Mutating a nanobody against bacterial CutA

The target is the bacterial divalent-cation tolerance protein CutA: MSTDYGVAVTTFSDPETGRRIAEGLLEKRLAACVQTMPIHSAYRWKGAVQREAETMMWIKTRTALYPEVETFIRSMHPYETPEIVWLPIAAGSPDYLKWIGDETKPD

The starting binder is a nanobody (VHH) of 126 residues: EVQLVESGGGLVQPGGSLRLSCAASGRTISGYSMAWFRQAPGQEREFVAGIKGRNDIILYADSVRGRFTNSRDNSKNTLYLQMNSLRAEDTAVYYCAAVEPGPYINIIDEKYFDYWGQGTLVTVSS

Co-folded model of the target and the binder:
Amino acid sequence: MSTDYGVAVTTFSDPETGRRIAEGLLEKRLAACVQTMPIHSAYRWKGAVQREAETMMWIKTRTALYPEVETFIRSMHPYETPEIVWLPIAAGSPDYLKWIGDETKPD
Amino acid sequence: EVQLVESGGGLVQPGGSLRLSCAASGRTISGYSMAWFRQAPGQEREFVAGIKGRNDIILYADSVRGRFTNSRDNSKNTLYLQMNSLRAEDTAVYYCAAVEPGPYINIIDEKYFDYWGQGTLVTVSS
């Protein structure tokens, strides 16, 4: 079982993509919080391992809003097949989870 | 082995409209990621508009959003750029570019594109 909350995750290489996604999600109240962290990616592509520096974005929101979050990110993301995945929160402090609900738009 | 030829450029007054075409040959461009880039004299080439090959999602540079419309007609193997409300700063050579799609292809970054047209000049002048 999990809560009604979770984290949407996406990654990108350019800061402008990050700014537009974060601003749009917060303005539309599709997310309560957007956090970024630098990462180093290694992945297989065309038979070889590729490496690049990226930024990972964690988007705290309600499970019910995830489809809208995904649609919004896809419309703005310059990668052909961007990583957009959902990580359900199994448990969290009640006050924090309540805050996520209070700061996101109703269904 | 994809060849791209742009057309439709010309001289137009501020506030006017032009429609650019990018005709492809050699292979069908159905499923390719495609984009328009432009280069003004003395400037670096910049992204204008693009269309993702796998899902047809369209992106625009902020400077053209709301004024330009990017579209693709796969039956004619052609990409179009409808440019409305043209301004002097839109003056540039416009290039069409294409690449086979892939998960890490970044369609706003010119380095990912394998095929390029020769360019068509758009001049916005009163």
């Amino acid at each position: 079982m999990s809560t009604d909350y979770g984290v949407a995750v996406t990654t990108f290489s350019d800061p402008e993509t990050g700014r537009r996604i974060a601003e749009g999600l917060l303005e539309k109240r599709l997310a309560a919080c957007v956090q970024t962290m630098p990462i180093h990616s290694a992945y297989r592509w065309k038979g070889a391992v590729q490496r690049e520096a990226e930024t990972m974005m964690w988007i705290k929101t309600r499970t019910a809003l995830y489809p809208e979050v995904e649609t919004f990110i896809r419309s703005m993301h310059p990668y052909e097949t961007p990583e957009i995945v959902w990580l359900p929160i199994a448990a969290g402090s009640p006050d924090y989870l309540k805050w996520i609900g209070d700061e996101t738009k109703p269904d | 082995e994809v060849q791209l030829v742009e057309s439709g450029g010309g001289l137009v007054q501020p506030g006017g409209s032009l429609r650019l075409s990018c005709a492809a040959s050699g292979r069908t461009i159905s499923g390719y990621s495609m984009a328009w880039f432009r280069q003004a004299p003395g400037q670096e080439r910049e992204f204008v508009a693009g269309i993702k090959g796998r899902n047809d999602i369209i992106l625009y540079a902020d400077s053209v959003r709301g004024r330009f419309t990017n579209s693709r007609d796969n039956s004619k193997n052609t990409l179009y750029l409808q440019m409305n409300s043209l301004r002097a700063e839109d003056t540039a050579v416009y290039y069409c570019a294409a690449v086979e799609p892939g998960p890490y292809i970044n369609i706003i970054d010119e380095k990912y594109f394998d095929y390029w047209g020769q360019g068509t000049l758009v001049t916005v002048s009163s």

Numbering runs sequentially along each chain rather than by an antibody scheme. Every structure and every effect on binding described here comes from computation, not experiment.

The nanobody sits over the target loop running from His77 to Pro82. Target Glu80 takes hydrogen bonds from Ser33 in CDR1 and the Gly53 backbone in CDR2, while the binder's Lys52 bonds to the backbone of target Arg74, His77 and Tyr79. In CDR3, Ile105 and Ile107 pair backbone to backbone with target Glu80 and Pro78, respectively, and Tyr104 rests against target Tyr43. Framework Asp62 forms a salt bridge with target Arg20. Each candidate is made from, and compared with, the best design so far, called the incumbent.

1. The mutation of glycine 102 to lysine is predicted to be affinity-preserving. In CDR3, the glycine only grazes target Trp45, Glu80 and Thr81, and the lysine likewise just brushes Trp45 and Glu80, forming no salt bridge. The binder's Pro103 gains a backbone hydrogen bond with target Thr81, but the starting design remains the incumbent.

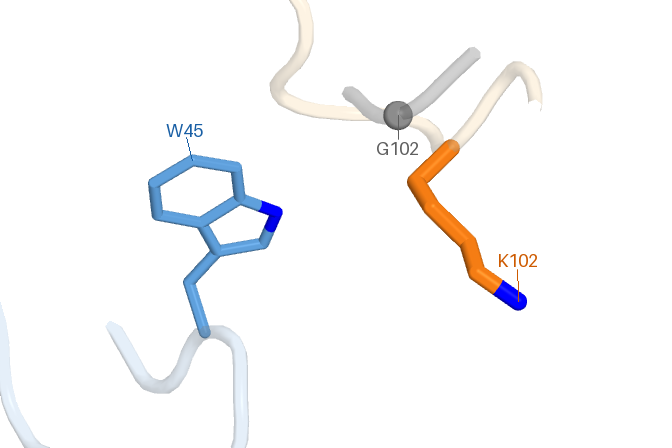
Glycine 102 to lysine near target Trp45, with the old side chain in gray, the new one in orange and the target in blue. The close-ups each come from a single predicted structure, whose polar contacts are dashed; some don't hold up in repeat predictions, and the text doesn't count them.

2. If isoleucine 105 to valine and isoleucine 107 to valine are introduced together, binding is expected to stay about the same. The isoleucines make the CDR3 backbone bonds to target Glu80 and Pro78, which the shorter valines could in principle keep. This candidate cannot be placed reliably on the target, however, so the tie is weak evidence that valine is tolerated. The incumbent stays.

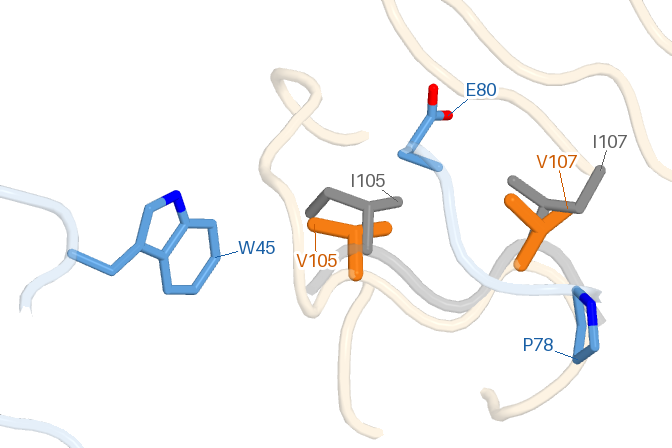
Isoleucines 105 and 107 to valine, with target Trp45, Pro78 and Glu80.

3. Tyrosine 104 to arginine with tyrosine 112 to histidine, assessed against the target, gives a predicted gain in affinity. Tyr104 lies against target Tyr43, whereas Arg104 lies against both Tyr43 and Trp45 and forms salt bridges with Glu52 and Glu54. Arginine suits these strand residues, since its flat, positive tip can rest on aromatic rings while pairing with carboxylates. His112 gives up the tyrosine's faint touch on target Glu52, and the binder's Pro103 gains a backbone bond with target Thr81. The pair is carried forward in a new incumbent, though this comparison cannot divide the credit.

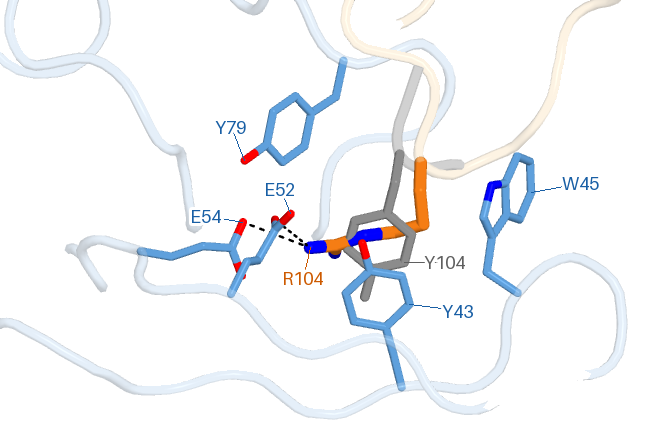
Tyrosine 104 to arginine, with target Tyr43, Trp45, Glu52 and Glu54.

4. The reversion of arginine 104 to tyrosine is predicted to be affinity-lowering. The tyrosine keeps contact with target Tyr43 but loses Trp45 and the salt bridges to Glu52 and Glu54. Because the binder's His112 is still present, this candidate isolates position 104 and shows that the arginine itself contributes. Arg104 stays.

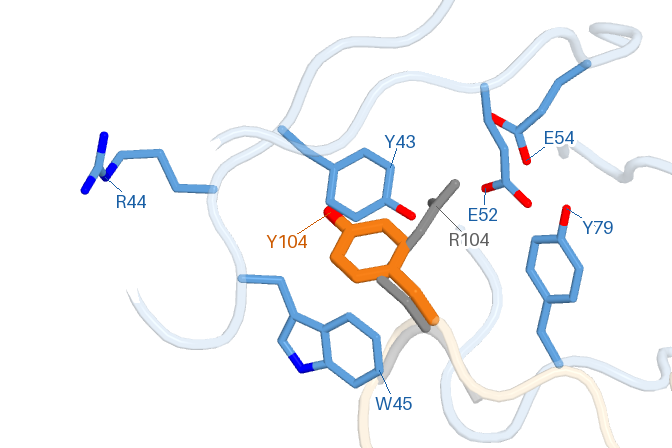
Arginine 104 to tyrosine, with target Tyr43, Trp45, Glu52 and Glu54.

5. If asparagine 106 to glycine and isoleucine 108 to valine are introduced, binding is expected to weaken greatly. In the incumbent's CDR3, Asn106 lies against target Tyr79, and Ile108 against Asp14 and Pro78. The candidate has no dependable bound position from which to read new contacts. Smaller side chains and a more flexible loop may be responsible, but neither mutation can be blamed alone, and neither is kept.

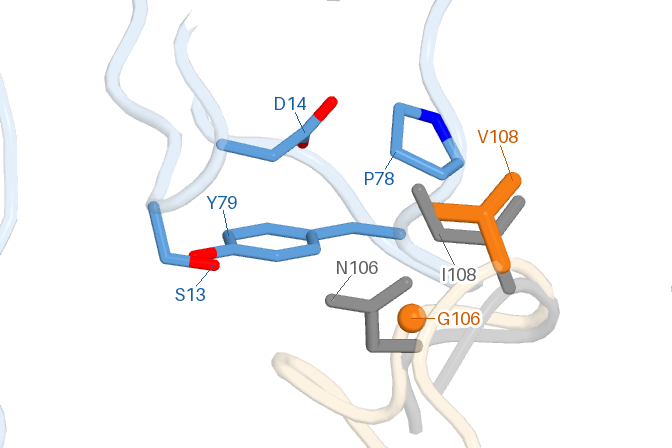
Asparagine 106 to glycine and isoleucine 108 to valine, with target Ser13, Asp14, Pro78 and Tyr79.

6. Arginine 54 to glycine yields no real change in computed affinity. This CDR2 arginine bonds to target Thr81 and, through its backbone, to Glu80, while the glycine only skims Glu80. The binder's Ile57 picks up contact with target Ser75. The arginine's bonds appear dispensable or compensated, and the incumbent is unchanged.

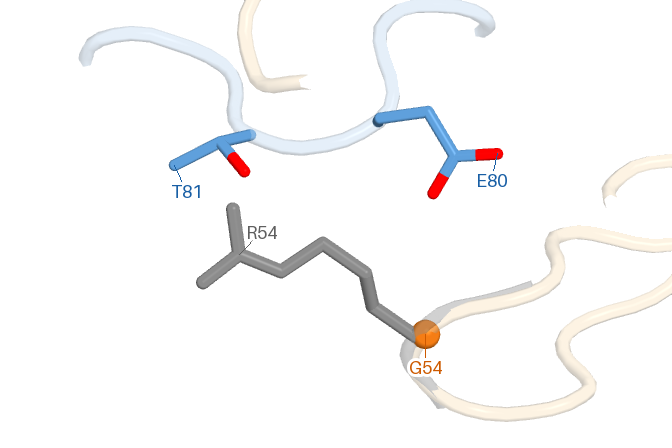
Arginine 54 to glycine, with target Glu80 and Thr81.

7. Asparagine 55 to arginine, also in CDR2, is modelled as affinity-preserving. The asparagine hardly reaches target Glu80. The arginine lies against target Arg74, adding contact but bringing positive charges together, and the binder's Lys52 gains a bond to the Arg74 backbone. These effects may cancel, and Asn55 is retained.

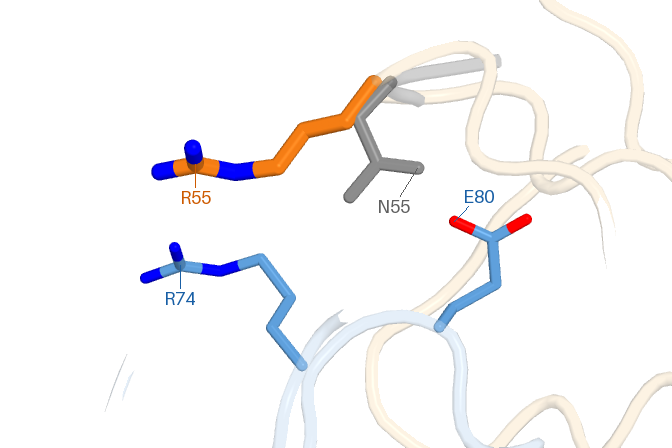
Asparagine 55 to arginine, with target Arg74 and Glu80.

8. If isoleucine 108 to glutamate is introduced, predicted binding stays about level. The isoleucine contacts target Asp14 and Pro78. The glutamate keeps Pro78 and forms a salt bridge with Arg20, but sits near the negative Asp14. Elsewhere the binder's Asp62 loses its own bridge to Arg20, Arg54 lets go of target Thr81 and Leu59 of target Met76, while Lys52 gains a bond to the target Arg74 backbone. The new salt bridge seems to be only an exchange, and the incumbent stands.

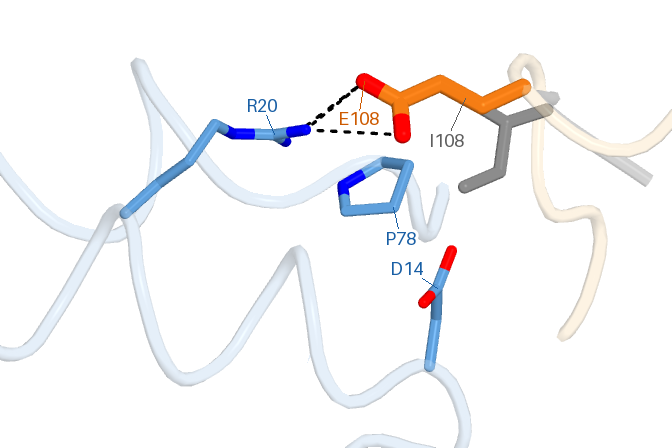
Isoleucine 108 to glutamate, with target Asp14, Arg20 and Pro78.

9. Isoleucine 105 to valine with asparagine 106 to aspartate gives a predicted loss in affinity. Val105 keeps the backbone bond and contact with target Glu80 but no longer reaches Trp45. Asp106 lies against target Pro78 as well as Tyr79, yet brings a negative charge to a surface already carrying Asp14 and Glu80. Either the shorter side chain or the charge could explain the loss, and both mutations are dropped.

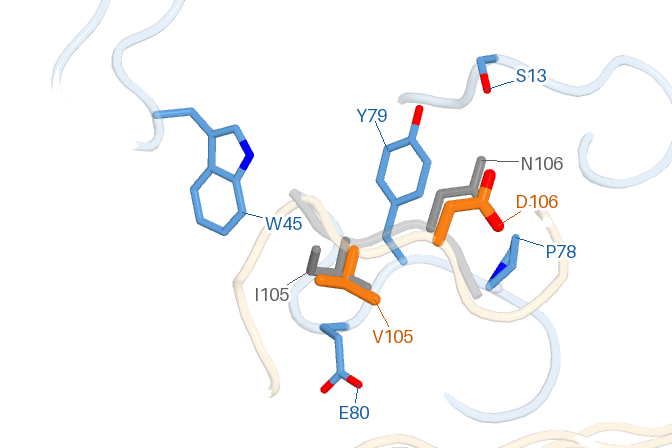
Isoleucine 105 to valine and asparagine 106 to aspartate, with target Trp45, Pro78, Tyr79 and Glu80.

10. The pairing of asparagine 106 to aspartate with isoleucine 108 to tyrosine is predicted to be strongly affinity-lowering. The original residues cover target Tyr79, Asp14 and Pro78, and the candidate has no trustworthy placement. A bulky ring at 108 may crowd the site. Each candidate that replaces Asn106 has also fared worse, which suggests that the asparagine matters, although it has never been changed alone. The incumbent stays.

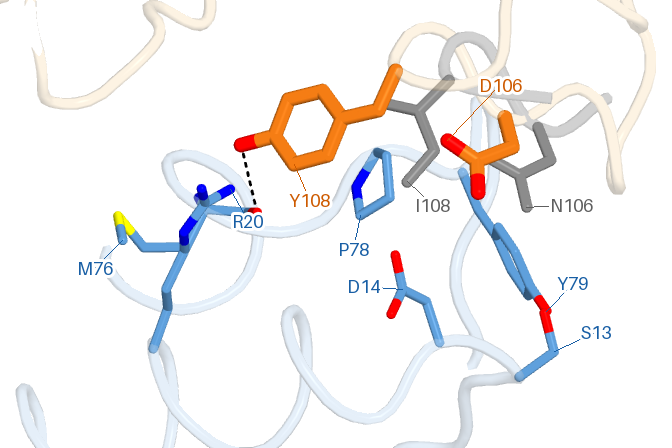
Asparagine 106 to aspartate and isoleucine 108 to tyrosine, with target Asp14, Pro78 and Tyr79.

11. If arginine 54 to proline and arginine 104 to tyrosine are introduced, binding is expected to weaken. Pro54 rests on target Glu80 but, lacking an amide hydrogen, cannot donate a backbone bond, and the arginine's bond to Thr81 goes too. Nearby contacts shift, with the binder's Gly53 losing its bond to Glu80 and Gly102 gaining one. Tyr104 touches both target Tyr43 and Trp45 here, yet has no salt bridges. That reversion was unfavorable alone, so the proline's share is unknown. Neither mutation is kept.

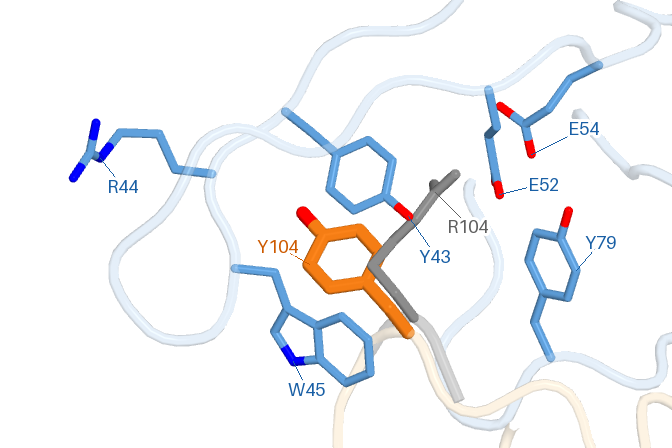
Arginine 104 to tyrosine, with target Tyr43, Trp45, Glu52 and Glu54.

12. Isoleucine 107 to phenylalanine, assessed against the target, gives a large predicted gain in affinity. Both residues make the backbone bond to target Pro78 and lie against it, but the phenylalanine also reaches Glu80. Its broad ring probably covers this loop more fully. The binder's Arg54 also settles against Glu80, while Lys52, Leu59 and Ile105 lose contact with target Pro78, Met76 and the side of Glu80, respectively. Phe107 joins Arg104 and His112 in the new incumbent.

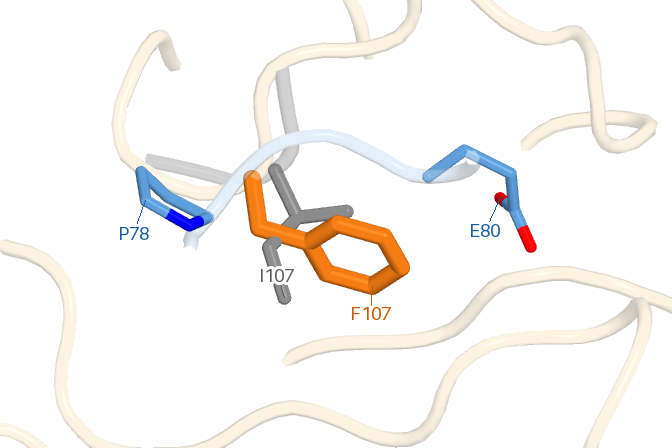
Isoleucine 107 to phenylalanine, with target Pro78 and Glu80.

13. Arginine 104 to glycine is modelled as affinity-lowering. In this incumbent the arginine hydrogen-bonds to target Tyr43, lies against Tyr43 and Trp45, and bridges to Glu52 and Glu54. Glycine leaves only a faint touch on Trp45, and the binder's Pro103 loses its backbone bond with target Thr81. Glycine and tyrosine both forfeit the salt bridges, pointing to charge as a likely advantage of Arg104, which is retained.

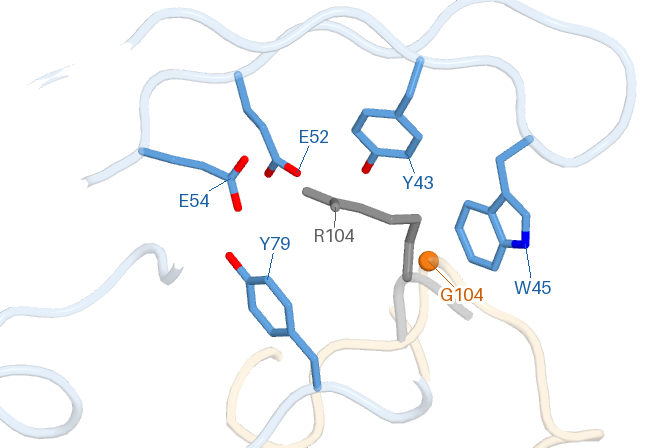
Arginine 104 to glycine, with target Tyr43, Trp45, Glu52 and Glu54.

14. If glycine 53 to isoleucine and leucine 59 to proline are introduced into CDR2, predicted binding weakens. Ile53 loses the glycine's backbone bond to target Glu80 and finds no lasting contact. Pro59 touches target Met76 in place of Pro78. The binder's Lys52 trades its bonds to the backbone of target His77 and Tyr79 for one to that of Glu80, and Arg54 loses its backbone bond to Glu80. Either mutation could have distorted CDR2, and the incumbent stays.

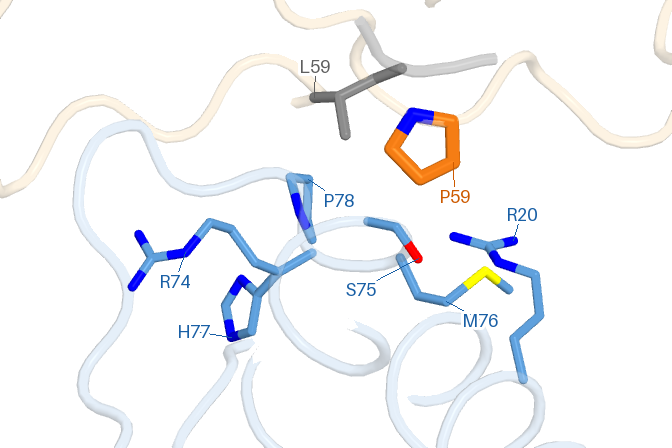
Leucine 59 to proline, with target Met76, His77 and Pro78.

15. Isoleucine 105 to arginine gives a large loss in computed affinity. The isoleucine pairs its backbone with target Glu80, whereas the arginine candidate cannot be positioned with any certainty. A nearby target glutamate evidently does not guarantee a useful salt bridge, and a long, charged side chain may disrupt the backbone pairing. Ile105 is kept.

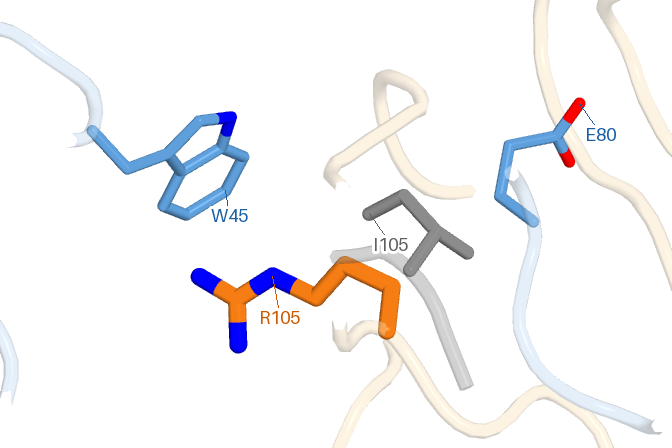
Isoleucine 105 to arginine, with target Trp45 and Glu80.

16. Glycine 102 to glutamate is predicted to be affinity-enhancing. Like the glycine, the glutamate only brushes target Trp45 and Glu80, so its own contacts do not explain the result. The binder's His112 now lies against Trp45 in place of Pro103, hinting at a small rearrangement of CDR3. This candidate becomes the incumbent.

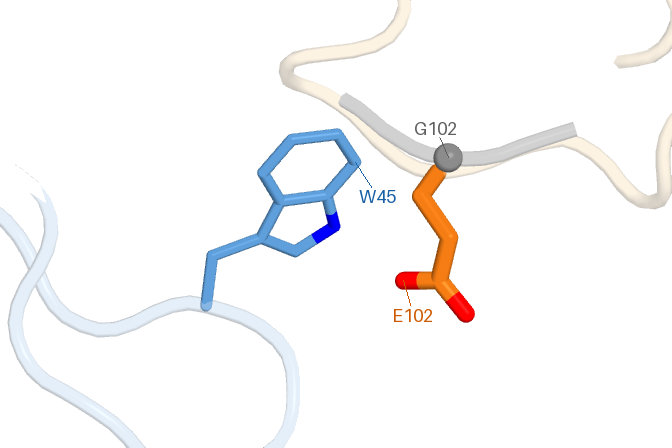
Glycine 102 to glutamate, beside target Trp45.

The best design overall carries glycine 102 to glutamate, tyrosine 104 to arginine, isoleucine 107 to phenylalanine and tyrosine 112 to histidine. Its interface is modelled with confidence, and it is predicted to bind far better than the starting design.

Its sequence is: EVQLVESGGGLVQPGGSLRLSCAASGRTISGYSMAWFRQAPGQEREFVAGIKGRNDIILYADSVRGRFTNSRDNSKNTLYLQMNSLRAEDTAVYYCAAVEPEPRINFIDEKHFDYWGQGTLVTVSS

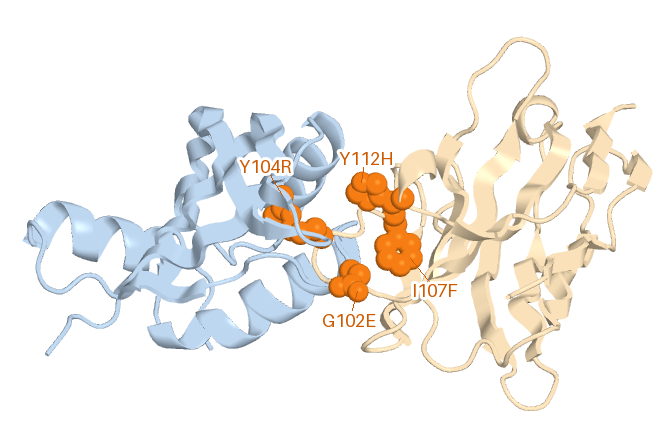
The whole final complex, with the target in pale blue, the binder in pale orange and the side chains that differ from the start as orange spheres.

The predictions favor a binder that holds the target loop from His77 to Thr81 through hydrogen bonds from Ser33, Lys52, Gly53 and the CDR3 backbone at 103, 105 and 107. They favor an aromatic ring at 107 to cover target Pro78 and Glu80, and arginine at 104 to meet the rings of target Tyr43 and Trp45 and the charges of Glu52 and Glu54. Isoleucine at 105 and asparagine at 106, which in the final model also bonds to target Ser13, are best preserved. Glutamate helps at 102, probably indirectly, while positions 54, 55 and 108 each accept a substitution without predicted benefit.

The predictions argue against removing the positive charge at 104 or placing one at 105. On the evidence of paired mutations only, they also discourage glycine or aspartate at 106, and bulk at 53 combined with proline at 59.